# Reshaping a Nanobody Against a VOC Family Protein

Target, a VOC family protein from Actinomycetes: MIGCLYTVVIDCPVPGELAGFYEKLLSLSRQEDAGDFIVLQNAAGTPVVAFQRVENFRAPRWTDSARPPQMHIDVMVADLNVAEEQVLALGATLLDGSDKPIGYRVYEDPVGHPFCLITPEEA

Starting binder, a nanobody: QVQLQESGGGLVQAGGSLRLSCAASGSIYNIYIMGWYRQAPGKQRELVAAIFSNGGTQYANSVKGRFTISRDNAANTVYLQMNSLKPEDTAVYYCNVEVNVAGRRAKAYWGQGTQVTVSS

Computed backbone of the complex, before any changes:
Amino acid sequence: MIGCLYTVVIDCPVPGELAGFYEKLLSLSRQEDAGDFIVLQNAAGTPVVAFQRVENFRAPRWTDSARPPQMHIDVMVADLNVAEEQVLALGATLLDGSDKPIGYRVYEDPVGHPFCLITPEEA
Amino acid sequence: QVQLQESGGGLVQAGGSLRLSCAASGSIYNIYIMGWYRQAPGKQRELVAAIFSNGGTQYANSVKGRFTISRDNAANTVYLQMNSLKPEDTAVYYCNVEVNVAGRRAKAYWGQGTQVTVSS
Repeated sequence: MIGCLYTVVIDCPVPGELAGFYEKLLSLSRQEDAGDFIVLQNAAGTPVVAFQRVENFRAPRWTDSARPPQMHIDVMVADLNVAEEQVLALGATLLDGSDKPIGYRVYEDPVGHPFCLITPEEA
Repeated sequence: QVQLQESGGGLVQAGGSLRLSCAASGSIYNIYIMGWYRQAPGKQRELVAAIFSNGGTQYANSVKGRFTISRDNAANTVYLQMNSLKPEDTAVYYCNVEVNVAGRRAKAYWGQGTQVTVSS
């Protein structure tokens, strides 16, 4: 074993604001808040995701080949329609897949990072 | 594979209570979400309640305060306690689990459905 995963770090202009979105999306709480670097943890106290301030932040663009997304988070949900209403109310923007009852749909978080709401295929 | 065993439905008078249970068995690696959906005649299936692996819960607005979802992690069993039942709660209730077996992608498994009938 070389190491264990600690966090995935998300670059953003204002860590406190973006962390607030993911606290609600993923039911996480702040383990560490240094202002320019914030770590979110699960209920067991295990780090999950972190937010790092980046100067001159430029969001990826889902449809722009010059600035394509590189990574995204998959969020498993019970029902895509119910979860979509909830994430839109939190400030996400739908990019693709709203007509699908199962599978996945693509959104941007408030600063333009992509994430998917997913449900698994039926067995 | 994963097998689901549902129980607890039936006929009850308005204001009464029922407790549904659904036990998942098989070669289960992770359970991500367990929940209950319902479908009344002529209506679309709707989410009633879900419980996540972290213990978080979600409820339809129409059942908040009356229904409680819980799980027994050791038995891979989800429960729905339904109190203050109304005729509008009459439906077939389906257990749903989102799980993976070892080495495979997660899949959704559905129970056969349990009739709940609330008489006035």

The structures and binding outcomes below are all computed, not measured, so every effect on binding is a prediction. Numbering runs sequentially along each chain.

## F52Y/K107L

The first round changes two binder residues. Phe52, in CDR2, only grazes the target's Met76, while Lys107, in CDR3, rests against the target's Ala123. Is a colleague right to think that F52Y/K107L binds more poorly than the working design?

Yes, the prediction is weaker binding, and the working design stays as it is. The model finds no trustworthy placement for either new side chain. One possible reason is that Leu107 gives up a positive charge near the target's acidic Glu121 and Glu122, but the two mutations are not separated.

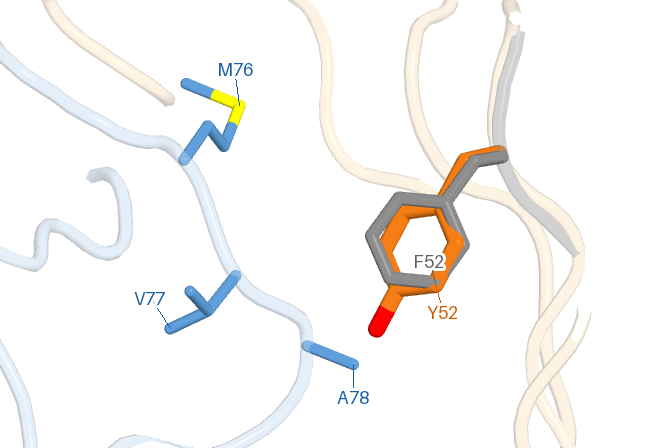
F52Y near the target's Met76, Val77 and Ala78, with the old side chain in gray, the new one in orange and the target's residues in blue. In every panel, a dashed line is a polar contact in that particular model; some don't hold up in repeat predictions, and the text doesn't count them.

## N54Q/Q58L/E98W

In CDR2, the binder's Asn54 brushes the target's Leu26 and Ser27, and Gln58 hydrogen-bonds to the target's Gln86. In CDR3, Glu98 lies against Met76 and Pro120 of the target. Does N54Q/Q58L/E98W improve predicted binding, or is it a liability?

It is a predicted liability, and the working design is kept. None of the three replacements settles into a reliable pose. Leucine's side chain cannot hydrogen-bond, so Q58L probably costs the link to Gln86, though the blame can't be assigned to one mutation.

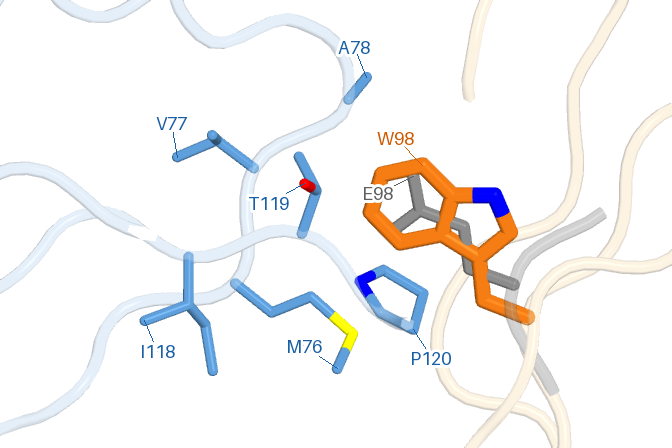
E98W, with the target's Met76, Val77, Ala78, Ile118, Thr119 and Pro120.

## Y32W/A108K

Binder residue Tyr32, in CDR1, covers the target's Met76. Ala108, in CDR3, pairs backbone to backbone with the target's Glu121 and Ala123. How does predicted binding shift, if at all, with Y32W/A108K?

It shifts upward by a large margin, and this variant becomes the working design. The binder settles into a different pose. Trp32 now reaches both Met76 and Pro120, Ile33 moves from Met76 and Val77 to Pro120, and Phe52 gains Met76 and Val77. There are costs: Lys108 has no steady target contact, and Tyr37 loses its hydrogen bond to Ala78's backbone. Tryptophan's larger aromatic surface may help, but the pair was tested only together.

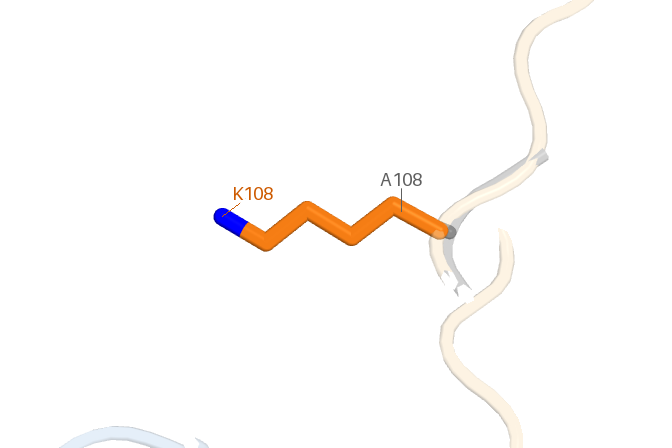
A108K, with the old binder laid onto the new pose and no target residue close enough to be drawn.

## I33P/F52L/R105K

In the new working design, the binder's Ile33 touches the target's Pro120, Phe52 covers Met76 and Val77, and Arg105, in CDR3, lies on Ala123. Is I33P/F52L/R105K a predicted gain, a loss, or neutral for binding?

A loss, and a large one; the working design stands. No dependable pose emerges for the three new residues. R105K preserves the positive charge, so the likelier trouble is the smaller surface of Pro33 and Leu52, although that remains an inference.

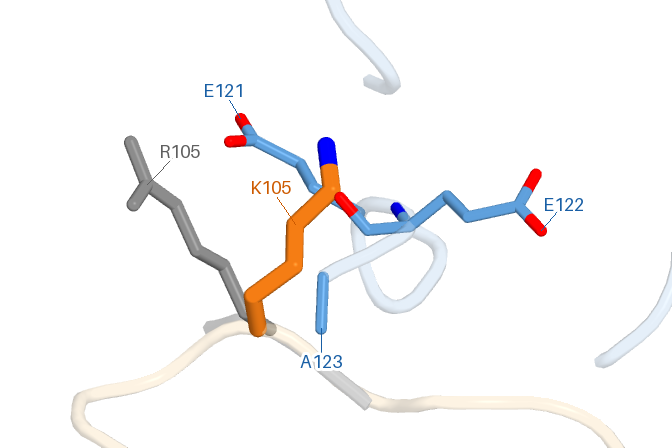
R105K laid onto the earlier design's pose, with the target's Glu121, Glu122 and Ala123.

## Q58E/K107L

The binder's Gln58 side chain now hydrogen-bonds to the backbone of the target's Ala78 and Asp79, and Lys107 makes only slight contact with Ala123. What change in affinity is expected for Q58E/K107L?

A large decrease, so nothing is carried forward. Neither new side chain can be placed with confidence. Glu58 would bring a negative charge close to the target's own negative Asp79, a plausible source of repulsion, but K107L may contribute too.

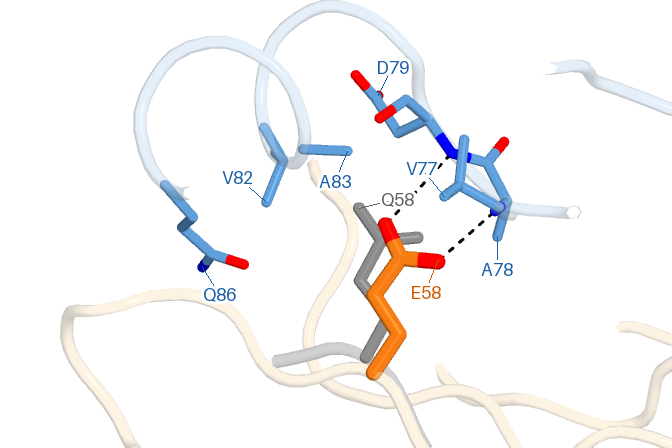
Q58E, with the target's Val77, Ala78, Asp79, Val82, Ala83 and Gln86.

## F52L/K107Y

Phe52 of the binder still covers the target's Met76 and Val77, and Lys107 still touches Ala123 lightly. Would a colleague be right to expect F52L/K107Y to bind more weakly than the working design?

Yes, weaker binding is predicted, and the working design is unchanged. Leu52 keeps Met76 but loses Val77, as might be expected of a smaller side chain. Tyr107 does lie more firmly on Ala123, and Arg104 gains a hydrogen bond to Thr119's backbone. Elsewhere, Tyr59 loses its backbone hydrogen bond to Gln86, and Asn61 trades Gln86 for Glu85. The new contacts evidently don't make up the difference.

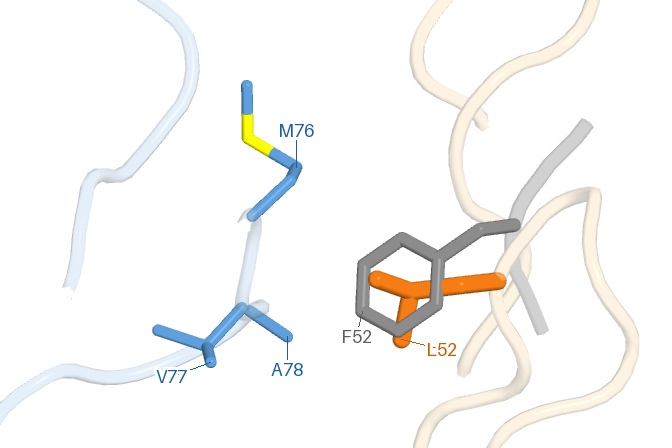
F52L, with the target's Met76, Val77 and Ala78.

## I33L/Y59W

The binder's Ile33 sits against the target's Pro120, and Tyr59, in CDR2, uses its backbone to hydrogen-bond to Gln86. Is I33L/Y59W a predicted improvement or a liability?

A serious liability, and the working design remains. Leu33 contacts Ala78 instead of Pro120, while Trp59 keeps the backbone bond. The model even adds contacts, including a salt bridge from the binder's Arg104 to the target's Asp74. The contacts therefore do not explain so large a predicted loss.

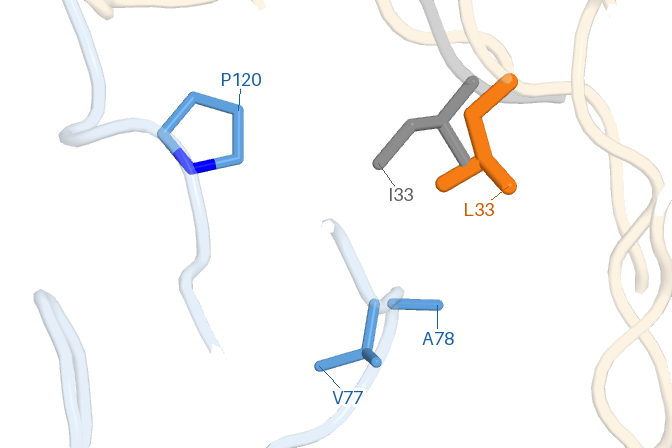
I33L, with the target's Val77, Ala78 and Pro120.

## A50T/F52W

Ala50, in the binder's CDR2, skims the target's Ala78, beside Phe52 on Met76 and Val77. Which way, if any, does A50T/F52W move predicted binding?

Sharply downward, so the working design holds. The model offers no reliable position for either residue. Both replacements are bigger than what they replace, so crowding is a reasonable guess.

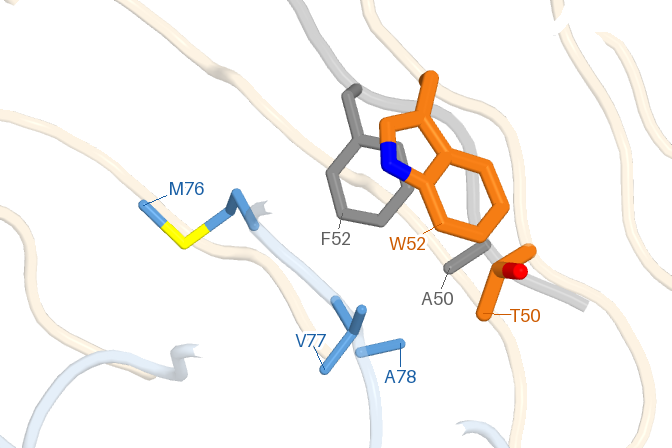
F52W and A50T, with the target's Met76, Val77 and Ala78.

## V101N/R104Y

Both mutations fall in the binder's CDR3. Val101 makes marginal contact with the target's Ala123; Arg104 lies on Ile118 and pairs through its backbone with Glu121. Should V101N/R104Y be labeled a predicted gain, loss, or neutral?

A loss, and the working design is retained. Neither new residue holds a steady contact, and the pose shifts. Ile33 returns to Met76 and Val77, and Tyr37 regains its hydrogen bond to Ala78's backbone, but Trp32 and Ile33 both leave Pro120. Losing arginine's positive charge near Glu121 may matter, though V101N is not ruled out.

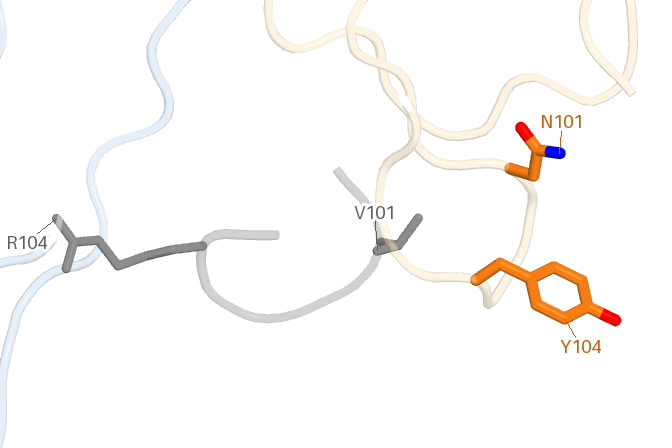
R104Y and V101N, with the old binder laid onto the new pose and no target residue close enough to be drawn.

## F52R/Y59F/R105I

Here the binder's Phe52 covers the target's Met76 and Val77, Tyr59 bonds to Gln86 through its backbone, and Arg105 rests on Ala123. What affinity change is expected from F52R/Y59F/R105I?

A large decrease; the working design is not replaced. No convincing pose is found for the new residues. F52R puts a charged side chain where an aromatic one met hydrophobic Met76 and Val77, a likely mismatch, but three changes are entangled.

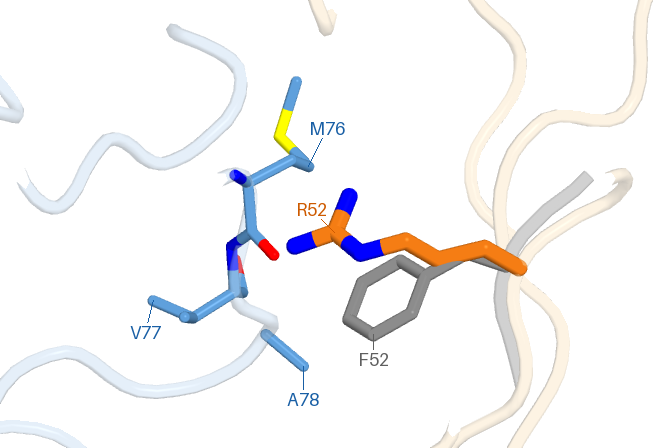
F52R laid onto the earlier design's pose, with the target's Met76, Val77 and Ala78.

## S53A/E98M/K108S

Neither Ser53, in CDR2, nor Lys108 has a steady target contact in the working design, and the binder's Glu98 just reaches the target's Pro120. Is it true, as a colleague suspects, that S53A/E98M/K108S binds more poorly?

No, it is predicted to bind more strongly, and it becomes the working design. The pose shifts again. Met98 now spans Met76, Ala78, Thr119 and Pro120, and Ser108 pairs by backbone with Glu121 and Ala123 while resting on Glu122. Ile33 regains Met76 and Val77, and Tyr37 its hydrogen bond to Ala78's backbone. In exchange, Trp32 and Ile33 release Pro120, and Phe52 loses most of its hold on Met76. An uncharged, hydrophobic methionine plausibly suits this patch better than glutamate, but the gain belongs to the set; Ala53 still touches nothing steadily.

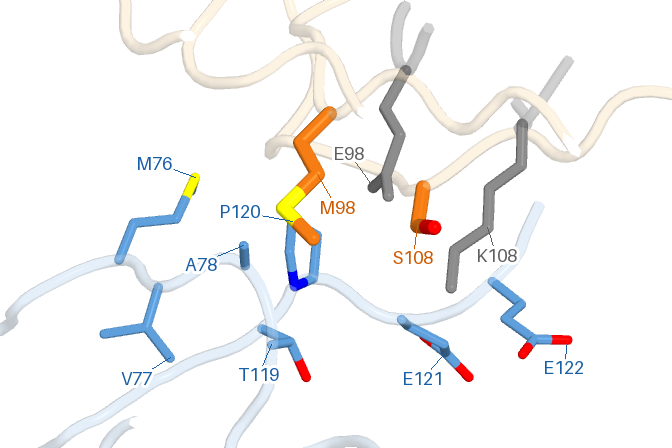
E98M and K108S, with the target's Met76, Val77, Ala78, Thr119, Pro120, Glu121 and Glu122.

## A106P/S108A

In CDR3, the binder's Ala106 leans on the target's Pro120, and Ser108 has the backbone pairing and Glu122 contact just described. Does A106P/S108A help predicted binding or harm it?

It harms it badly, and the working design stays. Pro106 keeps Pro120 and adds Met76; Ala108 keeps the backbone pairing but loses Glu122. Such modest changes don't account for the size of the drop. Proline's rigidity may strain the loop, but that is only a guess.

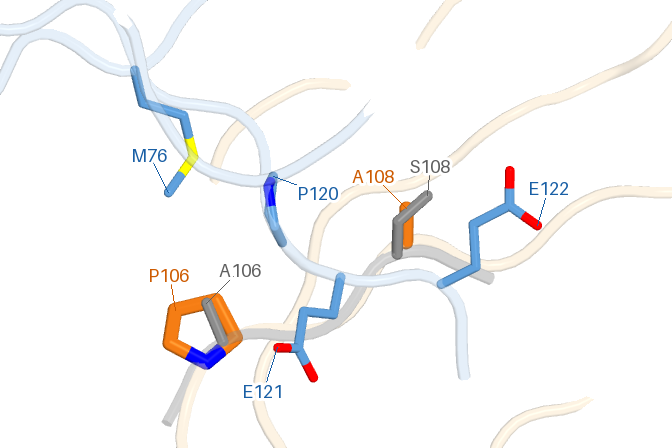
S108A and A106P, with the target's Met76, Pro120, Glu121 and Glu122.

## I33A/M98F

Ile33 of the binder touches the target's Met76, Val77 and Ala78, close to Met98 on Met76, Ala78, Thr119 and Pro120. How, if at all, does I33A/M98F change predicted binding?

It lowers it greatly, so the working design is kept. Neither residue gets a dependable pose. Alanine is much smaller than isoleucine and probably leaves the hydrophobic patch poorly covered; the effect of M98F alone is unknown.

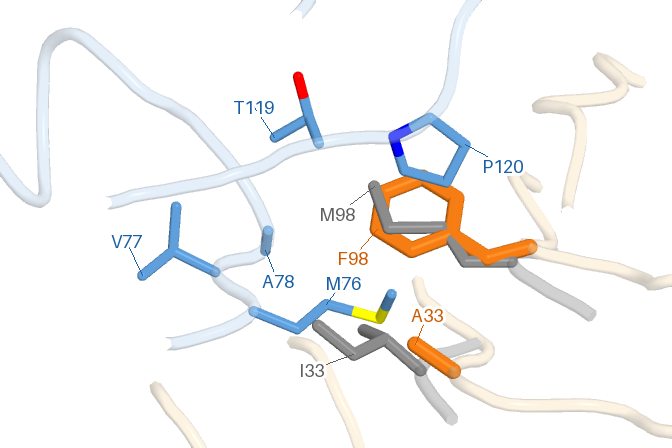
M98F and I33A, with the target's Met76, Val77, Ala78, Thr119 and Pro120.

## F52W/A106S/Y109V

The binder's Phe52 now only skims the target's Met76, Ala106 covers Pro120, and Tyr109, in CDR3, lies on Ala123. Gain, loss or neutral: which label does the prediction give F52W/A106S/Y109V?

Loss, by a wide margin, and the working design is unchanged. Trp52 has faint contact with Met76, Val77 and Ala78, and Ser106 keeps Pro120. Val109 merely grazes Ala123, perhaps because it is smaller than tyrosine and lacks the ring. That is the clearest contact lost, though not proof of the cause.

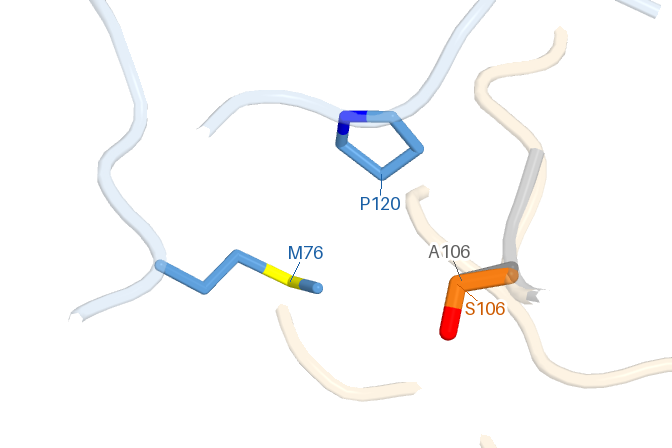
A106S, with the target's Met76 and Pro120.

## I33M/S108T

Ile33 of the binder still covers the target's Met76, Val77 and Ala78, and Ser108 still pairs with Glu121 and Ala123 and rests on Glu122. What is the expected effect of I33M/S108T on affinity?

A large decrease, so the working design is again retained. The pose shifts: Met33 keeps only Ala78, Thr108 has no steady contact, Tyr37 loses its hydrogen bond, and Met98 leaves Met76 and Ala78. Trp32 regains Pro120, and Phe52 regains Met76 and Val77, without rescuing the prediction. Threonine's extra bulk may disturb the pairing at 108, but I33M could equally be responsible.

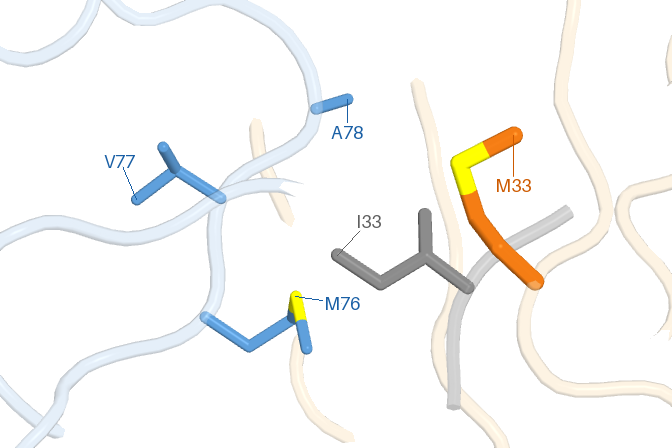
I33M, with the target's Met76, Val77 and Ala78.

## What This Target Wants from a Binder

The best design overall carries Y32W, S53A, E98M and A108S relative to the start, and is predicted to bind far more strongly: QVQLQESGGGLVQAGGSLRLSCAASGSIYNIWIMGWYRQAPGKQRELVAAIFANGGTQYANSVKGRFTISRDNAANTVYLQMNSLKPEDTAVYYCNVMVNVAGRRAKSYWGQGTQVTVSS

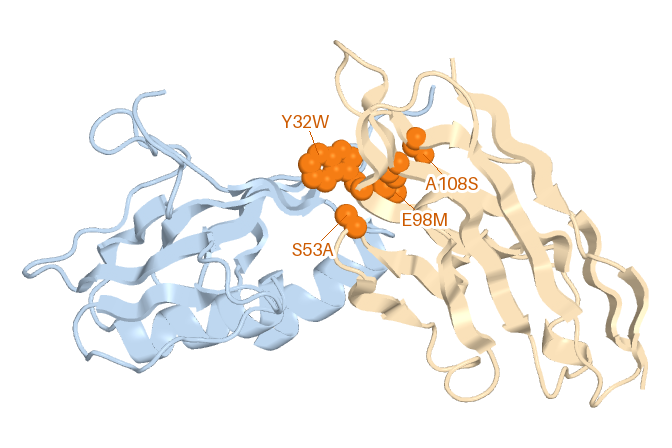
The whole final complex, with the target in pale blue, the binder in pale orange and the side chains that differ from the start as orange spheres.

The modelled interface, held with moderate confidence, centers on the target's Met76, Val77, Ala78 and Pro120, plus its 121–123 stretch. The predictions favor hydrophobic side chains on the first group: tryptophan at binder position 32, isoleucine at 33 and methionine at 98. Proline, leucine, alanine and methionine at 33 all appear in losing combinations. So does every replacement of Phe52, even though its contact is slight in the final design; keeping it is the cautious choice.

Near 121–123, the favored design keeps Lys107 and Tyr109 on Ala123, and a small serine at 108 that allows backbone pairing. Lysine at 108 also appeared in an improved design, so serine is not the only workable choice. Ala106 is best left alone, as is framework Tyr37, which was never varied but hydrogen-bonds to Ala78's backbone in the final model.

What to avoid, on this evidence, is charge facing the hydrophobic patch, an added acid near Asp79, and the loss of CDR3's positive charges near Glu121 and Glu122. Since every round combined mutations, these are leanings rather than rules for single residues.